The target is the FAD assembly factor SdhE, from a Gammaproteobacteria bacterium.

Target sequence: MCPMTDVDKNKLRWRSRRGLLELDLLLVNFVDDGFDELSPNQQGHYRRLLEEEDPDLLSWFSRSTVAEDPDFQALVEHILLRVQP

Starting nanobody, numbered sequentially along the chain: DVQLVESGGGLVQAGGSLRLSCAASGFTVSNAVMYWGRQAPGKGREWVSGINAGRGRTAYASSVKGRFTISRDNAKNTLYLQMNNLKPEDTALYYCVKESRSGLYGYYGSSSSNYWGQGTQVTVSS

The predicted pose of the binder on its target:
Amino acid sequence: MCPMTDVDKNKLRWRSRRGLLELDLLLVNFVDDGFDELSPNQQGHYRRLLEEEDPDLLSWFSRSTVAEDPDFQALVEHILLRVQP
Amino acid sequence: DVQLVESGGGLVQAGGSLRLSCAASGFTVSNAVMYWGRQAPGKGREWVSGINAGRGRTAYASSVKGRFTISRDNAKNTLYLQMNNLKPEDTALYYCVKESRSGLYGYYGSSSSNYWGQGTQVTVSS
């Protein structure tokens, strides 16, 4: 178990906000509930994912397209499992 | 009460296979989001694979995709992880986890109180 400090988690939560309600709920809740369960390498993949453009993120999280980066696609699928039936 | 009991670990040579089991009680496995995690000696936890409620969509960490398969047997109320083409870096304590929250409340909620098994050791020799 390697929980972040409150300051670090607030910074990550802030960066996870994209200004799109549905995407914000997915990413912010993942930071709160799932990010600490990731390895440092997987956490690095999430930080890189947040640097992608909002249209790409929306397309991946809606399952309209598949991310070419397999580390990104694994995260997208992981995050969606936590919230989708 | 929710209980998760892992089994099926052991010592195996690289390239070999193992099937891990997680016997669940106190809930129905097909009604929960469940996953496997692992922790190698001296390292943090790593999420490995998950399966969601209902139809059972699956997801895999990139390090195991194509080699590991998560599944469940609803009649036995058991979660499985089939591990093929094992590598020394797969050496770890493997544990199964049940998400405690419902879909909607989990989506909006704070930190979850997940349920954890005790783990089963997998050791892959070179």
């Amino acid at each position: 178990m390697c929980p972040m400090t409150d300051v670090d988690k607030n910074k990550l939560r802030w960066r996870s906000r994209r200004g799109l309600l549905e995407l914000d709920l997915l990413l912010v809740n993942f930071v709160d509930d799932g990010f600490d369960e990731l390895s440092p390498n997987q956490q690095g993949h999430y930080r890189r994912l947040l640097e992608e453009e909002d249209p790409d993120l929306l397309s991946w999280f809606s399952r309209s397209t598949v991310a070419e980066d397999p580390d990104f696609q694994a995260l997208v699928e992981h995050i969606l499992l936590r919230v989708q039936p | 009460d929710v209980q998760l009991v892992e089994s099926g670990g052991g010592l195996v040579q690289a390239g070999g296979s193992l099937r891990l089991s997680c016997a669940a009680s106190g809930f129905t496995v097909s009604n929960a989001v469940m996953y496997w995690g692992r922790q190698a000696p001296g390292k943090g936890r790593e999420w490995v694979s998950g399966i969601n409620a209902g139809r059972g969509r699956t997801a895999y960490a990139s390090s195991v995709k194509g080699r590991f398969t998560i599944s469940r047997d609803n009649a036995k109320n058991t979660l499985y992880l089939q591990m093929n083409n094992l590598k020394p870096e797969d050496t770890a304590l493997y544990y199964c986890v049940k998400e405690s929250r419902s879909g909607l409340y989990g989506y909006y909620g704070s930190s979850s109180s997940n349920y954890w098994g005790q783990g089963t050791q997998v050791t892959v020799s070179s």

Every structure and binding outcome here is a computer prediction, not a measurement.

## Variant 1

We begin with Y35T, R101L, S111L and S112G. In the starting nanobody, our template, Tyr35 hydrogen-bonds to target Glu37 and Arg101 forms a salt bridge with target Asp33. Ser111 grazes the target, and Ser112 has no lasting contact.

Against the template, this variant loses heavily on predicted affinity. No reliable pose emerges. Giving up polar links to the target's acidic residues may be costly, but we can't divide the blame.

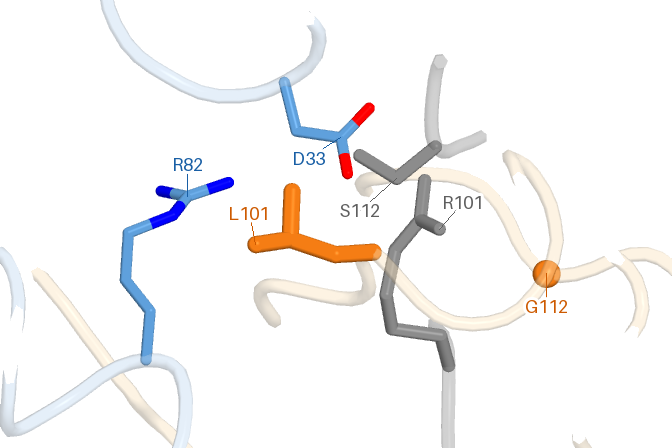
R101L and S112G on the template's pose near target Asp33 and Arg82, with old side chains in gray, new ones in orange and target residues in blue. Each close-up shows one of several predicted models, with close polar atoms joined by dashes; the text goes by what most predictions agree on, which may be fewer bonds.

## Variant 2

Next come R57S and T58K, in CDR2. Arg57 rests against target Arg63 despite their shared charge, while Thr58 brushes target Glu77 and Leu81.

So here's the deal with this variant: it is predicted to bind worse. Its placement is uncertain. Removing a like-charge pairing sounds helpful, but serine may forfeit useful packing, and the lysine puts a positive charge back next door.

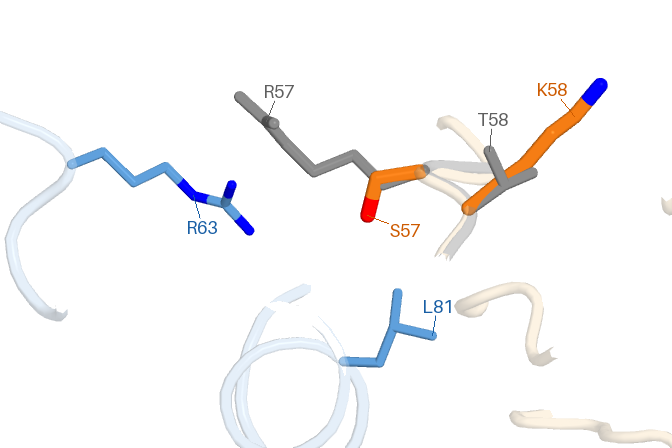
R57S and T58K on the template's pose, with target Arg63 and Leu81.

## Variant 3

Now take E99R, L104Y, S111G and S112G, all in CDR3. Glu99 sits between opposite charges on the target, bridging to Arg82 while lying near Glu37. The other positions touch little or nothing.

In this variant, the binder's modelled hold is much weaker, with no dependable pose. Arginine would face a like charge in Arg82, and the glycines could loosen the loop.

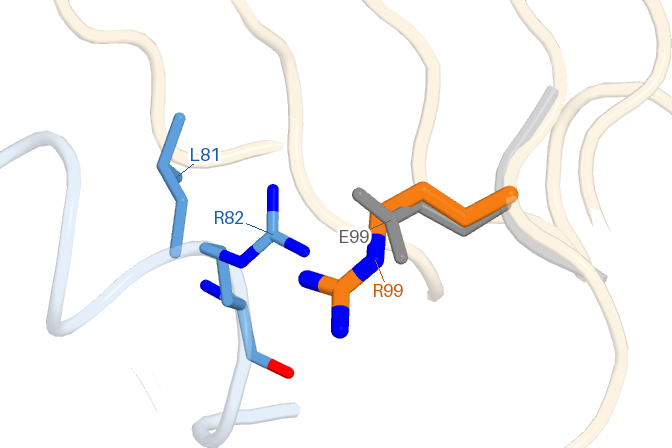
E99R on the template's pose, with target Leu81 and Arg82.

## Variant 4

Consider A59T and Y107F. Ala59 nestles against target Glu77 and Leu81, and Tyr107 lies on target Val83.

Relative to the template, predicted affinity is sharply lowered. The model can't settle on a complex. Phenylalanine only removes a hydroxyl, whereas branched threonine might crowd the target's helix, though neither is tested alone.

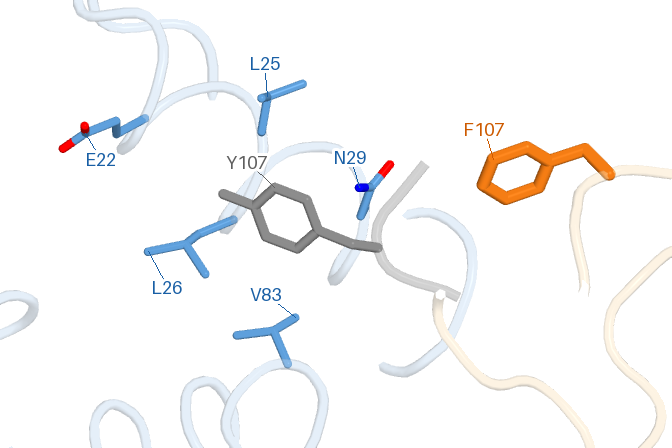
Y107F on the template's pose, with target Glu22, Leu25, Leu26, Asn29 and Val83.

## Variant 5

Here we pair G50R with A59G. Gly50 just reaches target Leu81, the leucine that Ala59 also touches.

Once these mutations are made, the computed interaction is badly undermined, and the docking is unresolved. Arginine may not fit where glycine sat, and removing the methyl group of Ala59 could leave a gap.

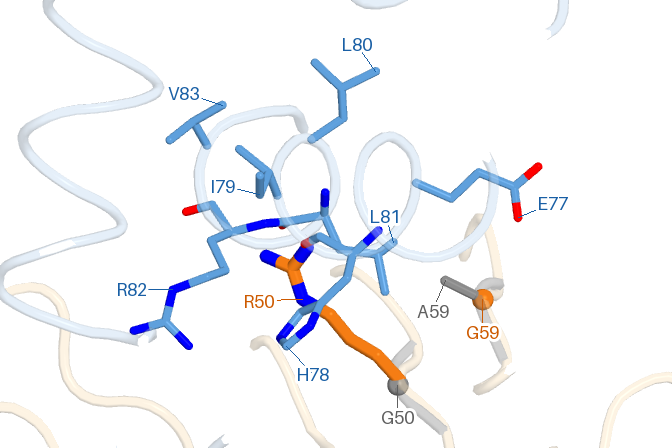
G50R and A59G on the template's pose, beside the target stretch from Glu77 to Val83.

## Variant 6

We turn to N52I and R101H. Asn52 leans on target Leu81 and Pro85 and hydrogen-bonds to the backbone of Gln84 and Pro85. Arg101 pairs with target Asp33.

From what the model says, these mutations likely diminish binding a great deal. There is no trustworthy pose to inspect. Isoleucine's side chain can't hydrogen-bond, and histidine is short and mostly neutral, so lost polar contacts are a possible cause.

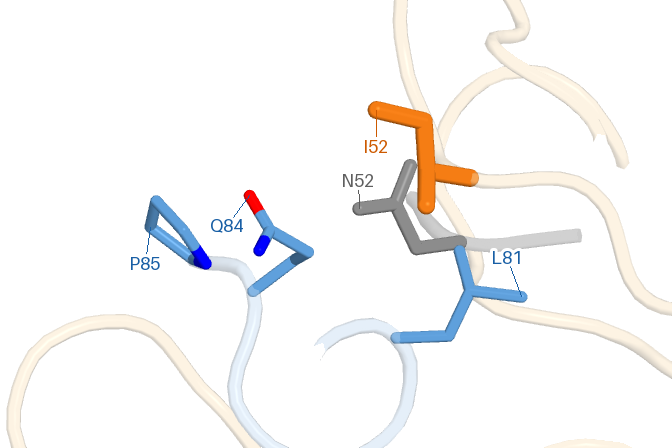
N52I, with target Leu81, Gln84 and Pro85.

## Variant 7

This time it's E99Y and Y107G, replacing the partners of target Arg82 and Val83, respectively.

Against the template, the variant loses by a wide margin on predicted affinity. Its binding mode is unclear. Tyrosine can't form a salt bridge, and glycine may leave CDR3 too flexible.

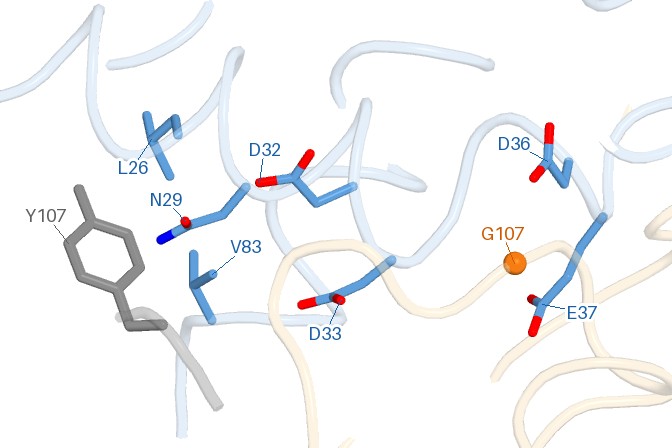
Y107G on the template's pose, with target residues including Leu26, Asn29, Asp33 and Val83.

## Variant 8

Take T58S and S110A. Thr58 only skims target Glu77 and Leu81, and Ser110 has no consistent partner.

This variant is predicted to bind the target worse, and the model can't place it with confidence. The contacts don't explain why.

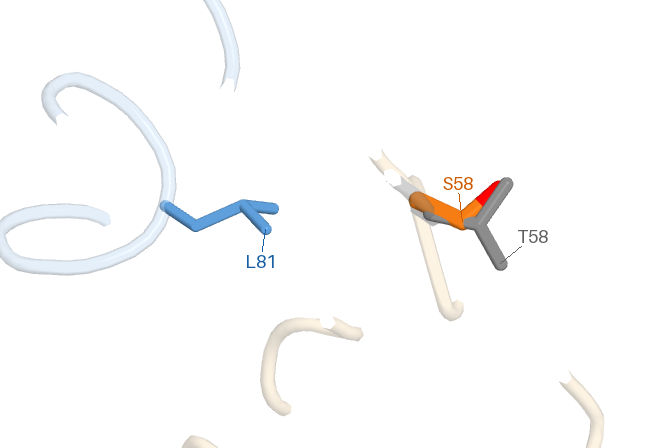
T58S, with target Leu81.

## Variant 9

E99Y returns, now with V29I. Val29, in CDR1, makes no regular contact, while Glu99 has its bridge to target Arg82.

Here the binder's computed hold is weaker, again without a firm pose. Both variants with Tyr99 have lost ground, which suggests that an uncharged ring suits this charged spot poorly.

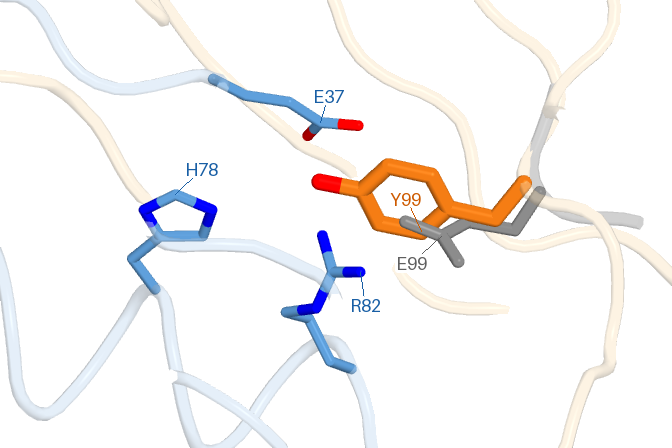
E99Y on the template's pose, with target Glu37, His78 and Arg82.

## Variant 10

Consider R57K and G109F. Arg57 lies against target Arg63, and Gly109 has no stable contact.

Predicted affinity falls far below the template's, and no convincing complex appears. Lysine keeps the charge but lacks the flat guanidinium group that lets arginines stack. Alternatively, a bulky ring at 109 may disturb CDR3.

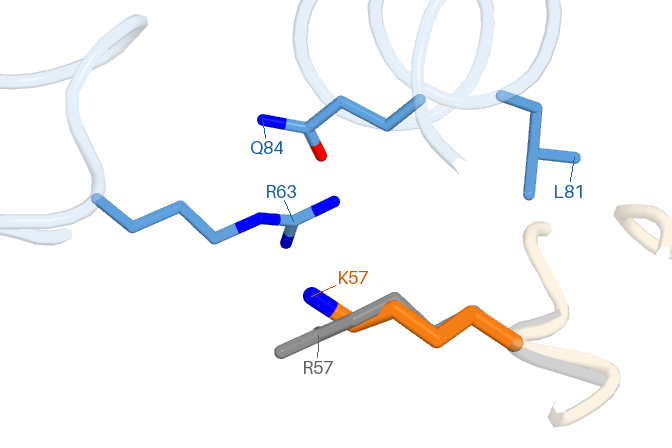
R57K on the template's pose, with target Arg63, Leu81 and Gln84.

## Variant 11

Now we combine R55G and Y107V. Arg55 has no settled partner, and Tyr107 rests on target Val83.

Once these mutations are made, the predicted interaction is greatly strengthened, and this becomes the template. Neither new residue keeps a contact with the target. Elsewhere, binder Val33 gains packing on target Leu81, while Asn52 gives up its hydrogen bonds to the target's tail. Perhaps the loops reseat, although the direct contacts don't explain the gain. Smaller isn't automatically better, since the variant with Gly107 fared poorly.

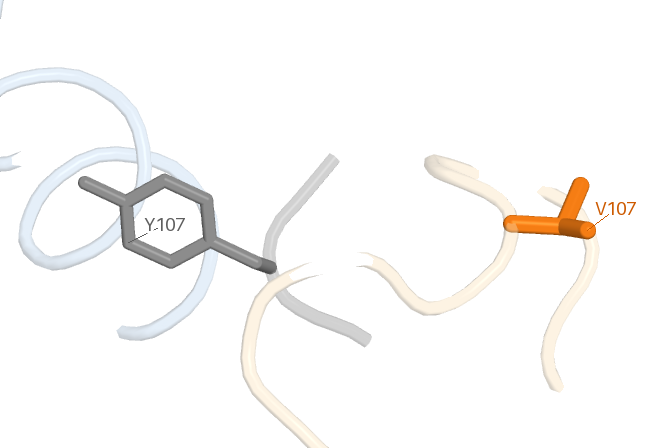
Y107V, with the old binder laid onto the new pose and no target residue close enough to draw.

## Variant 12

Next are R57V, E99Y, R101S and L104Y. Arg57 and Glu99 still meet target Arg63 and Arg82. Arg101 packs on target Asn29 and bridges to Asp33. Leu104 now lies against target Leu25 and Leu26, with a backbone hydrogen bond to Asn29.

The model says this set likely diminishes binding severely, and it offers no reliable pose. Removing salt bridges while enlarging a packed leucine may simply disrupt too much.

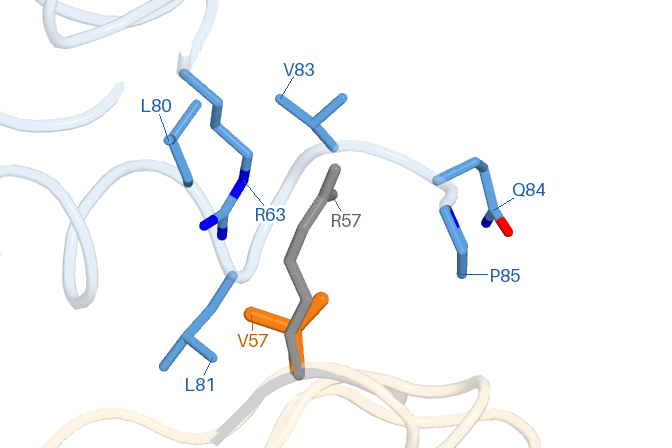
R57V on the template's pose, with target residues including Arg63, Leu81 and Gln84.

## Variant 13

Here are E99K and G109Q. Glu99 pairs with target Arg82, and Gly109 still has no steady partner.

Against the template, this variant wins on predicted affinity, so we carry both mutations forward. Lys99 forms salt bridges with target Asp33 and Glu37 and hydrogen-bonds to the Asp33 backbone, despite nearby Arg82. Gln109 stays out of contact. Binder Ser62 picks up target Pro70, while binder Arg45 and Arg101 lose their bridges to Glu37 and Asp33. Lysine seems to take over this acidic patch, though the glutamine could help indirectly.

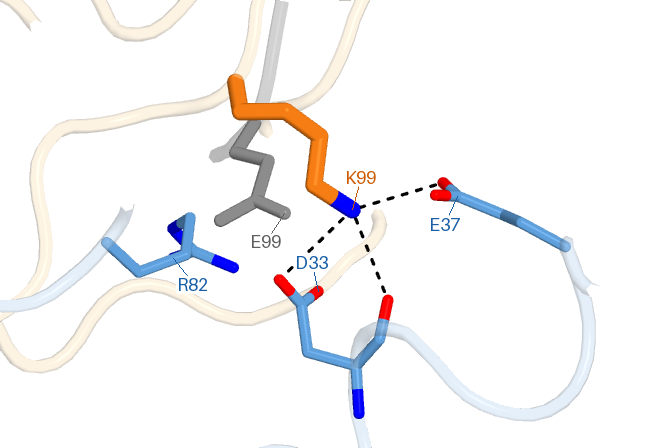
E99K, with target Asp33, Glu37 and Arg82.

## Variant 14

Now try Y35G, K99R, S100G and Y105L. Tyr35 at this point packs against and hydrogen-bonds to target His78, and Lys99 holds Asp33 and Glu37. Ser100 has no regular partner, and Tyr105 grazes target Glu22.

So here's the deal: this one is predicted to bind far worse. Leu105 finds target Leu25, but Gly35 loses touch with the target, and Arg99 keeps Glu37 while missing Asp33. Losing both the ring and the Asp33 link probably outweighs the new packing.

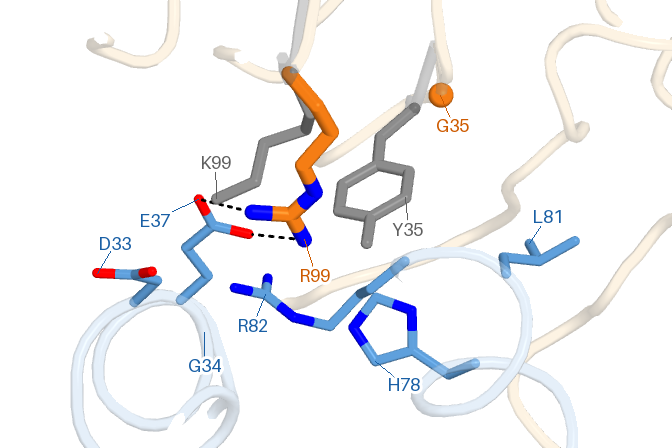
K99R and Y35G, with target residues including Asp33, Glu37, His78 and Arg82.

## Variant 15

We come to N31D, G56N, R101I and S113K. Arg101 now only brushes target Arg82, and the others have no lasting contact.

In this variant, the binder's modelled hold is stronger, and it becomes the template. Ile101 also just brushes Arg82, the other new residues make no steady contact, and Ser62 slips off target Pro70. The contacts leave the gain unexplained. Possibly, with Lys99 serving Asp33, a positive charge at 101 is no longer needed.

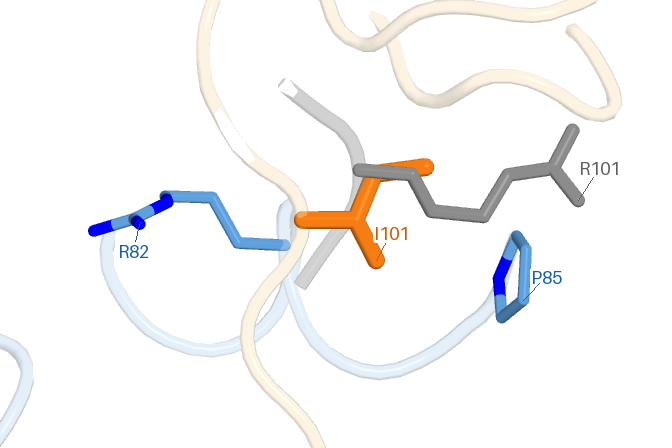
R101I, with target Arg82 and Pro85.

## Variant 16

Consider K99E and I101R, which restore the starting residues. Lys99 engages target Asp33 and Glu37, while Ile101 skims Arg82.

Relative to the template, predicted affinity is lowered. Glu99 regains its bridge to Arg82, and Arg101 bridges to Asp33 and hydrogen-bonds to target Asn29. Binder Val107 and Trp116 add packing, but binder Asn114 loses its hydrogen bond to Asp33. Even with those new contacts, the old pair does less well, perhaps because lysine serves the acidic patch better.

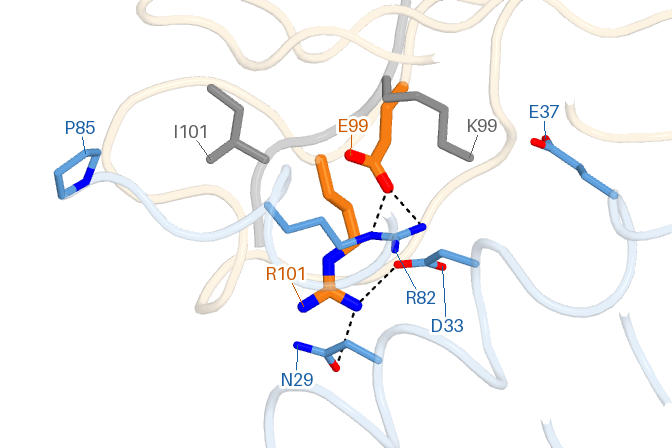
K99E and I101R, with target residues including Asn29, Asp33, Glu37 and Arg82.

## Variant 17

Take K99R, I101R, S102T and L104Y. Lys99 and Ile101 sit as before. Ser102 makes a backbone-to-backbone hydrogen bond with target Arg82, and Leu104 packs among target Glu22, Leu26 and Val83.

With these mutations, the computed interaction is seriously undermined. Arg99 again reaches Glu37 but not Asp33, Thr102 loses the backbone bond, and neither Arg101 nor Tyr104 holds a contact. Binder Tyr35 and Asn114 shift to Glu37, and Val33 leaves target Leu81. The larger side chains may be pushing CDR3 out of place.

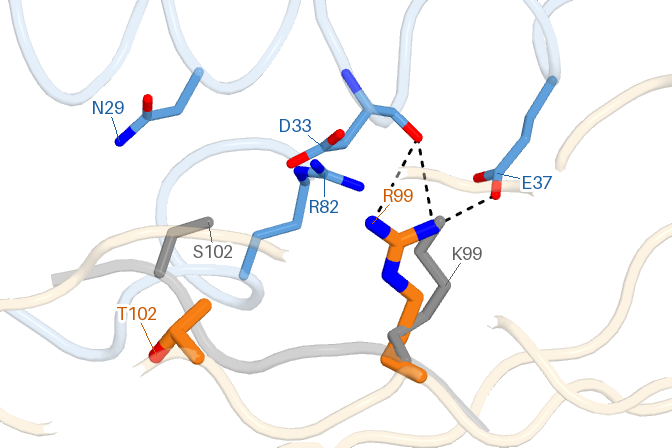
K99R and S102T, with target Asn29, Asp33, Glu37 and Arg82.

## Variant 18

Here we have R57V, G103S, L104Y and N114S. Arg57 rests on target Arg63, Gly103 grazes Val83, Leu104 sits among Glu22, Leu26 and Val83, and Asn114 hydrogen-bonds to Asp33.

From what the model says, these likely diminish binding substantially. Val57 moves onto target Leu81 and Gln84, and Ser114 switches to Glu37. Ser103 and Tyr104 have no stable contact. Binder Asn52 recovers its bonds to the tail, but Val33 and Tyr35 lose their packing on Leu81 and His78. Every variant carrying Tyr104 has fared much worse, so leucine probably fits better, though that mutation never comes alone.

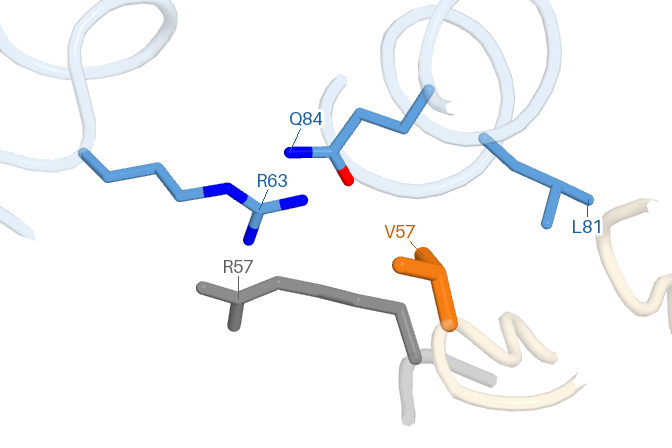
R57V, with target Arg63, Leu81 and Gln84.

## What SdhE wants from a binder

The best design is variant 15, carrying N31D, R55G, G56N, E99K, R101I, Y107V, G109Q and S113K. It has a confidently modelled interface and is predicted to bind far better than the start.

Final sequence: DVQLVESGGGLVQAGGSLRLSCAASGFTVSDAVMYWGRQAPGKGREWVSGINAGGNRTAYASSVKGRFTISRDNAKNTLYLQMNNLKPEDTALYYCVKKSISGLYGVYQSSSKNYWGQGTQVTVSS

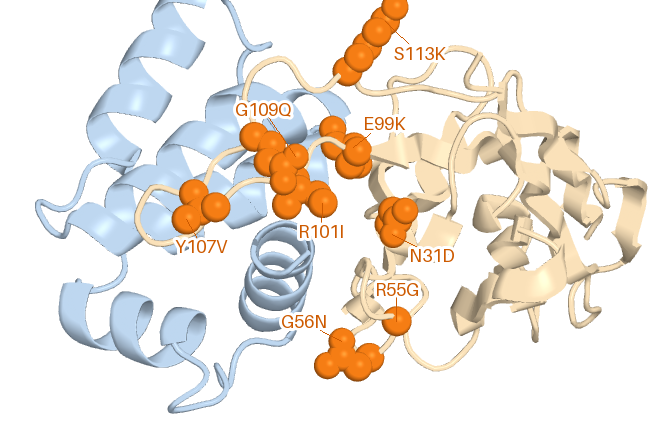
The final complex, with the target in pale blue, the binder in pale orange and side chains that differ from the start as orange spheres.

Since mutations always come in groups, preferences at single positions are inferences. The predictions favor nonpolar packing along the target's last helix: binder Val33, Tyr35, Asn52 and a small Ala59 surround Leu81, while the rings of Tyr35 and Trp47 meet His78. The framework shares the work, with backbone hydrogen bonds from Arg45 and Trp47 to target Ser39 and Glu37, and a bond from Ser62 to target Asp71.

For the target's acidic Asp33 and Glu37, the predictions favor lysine at binder position 99, with isoleucine at 101 and Asn114 also bonding to Asp33. Further along CDR3, they favor Ser102 for its backbone bond to target Arg82, and leucine at 104 against target Leu26 and Val83. Glycine at 55 and valine at 107 together bring the largest predicted gain, without steady contacts of their own.

They disfavor variants with arginine or tyrosine at 99, tyrosine at 104, or replacements for Tyr35 or Ala59. The same goes for replacing Arg57: however awkward it looks beside target Arg63, every variant that removes it is predicted to bind worse.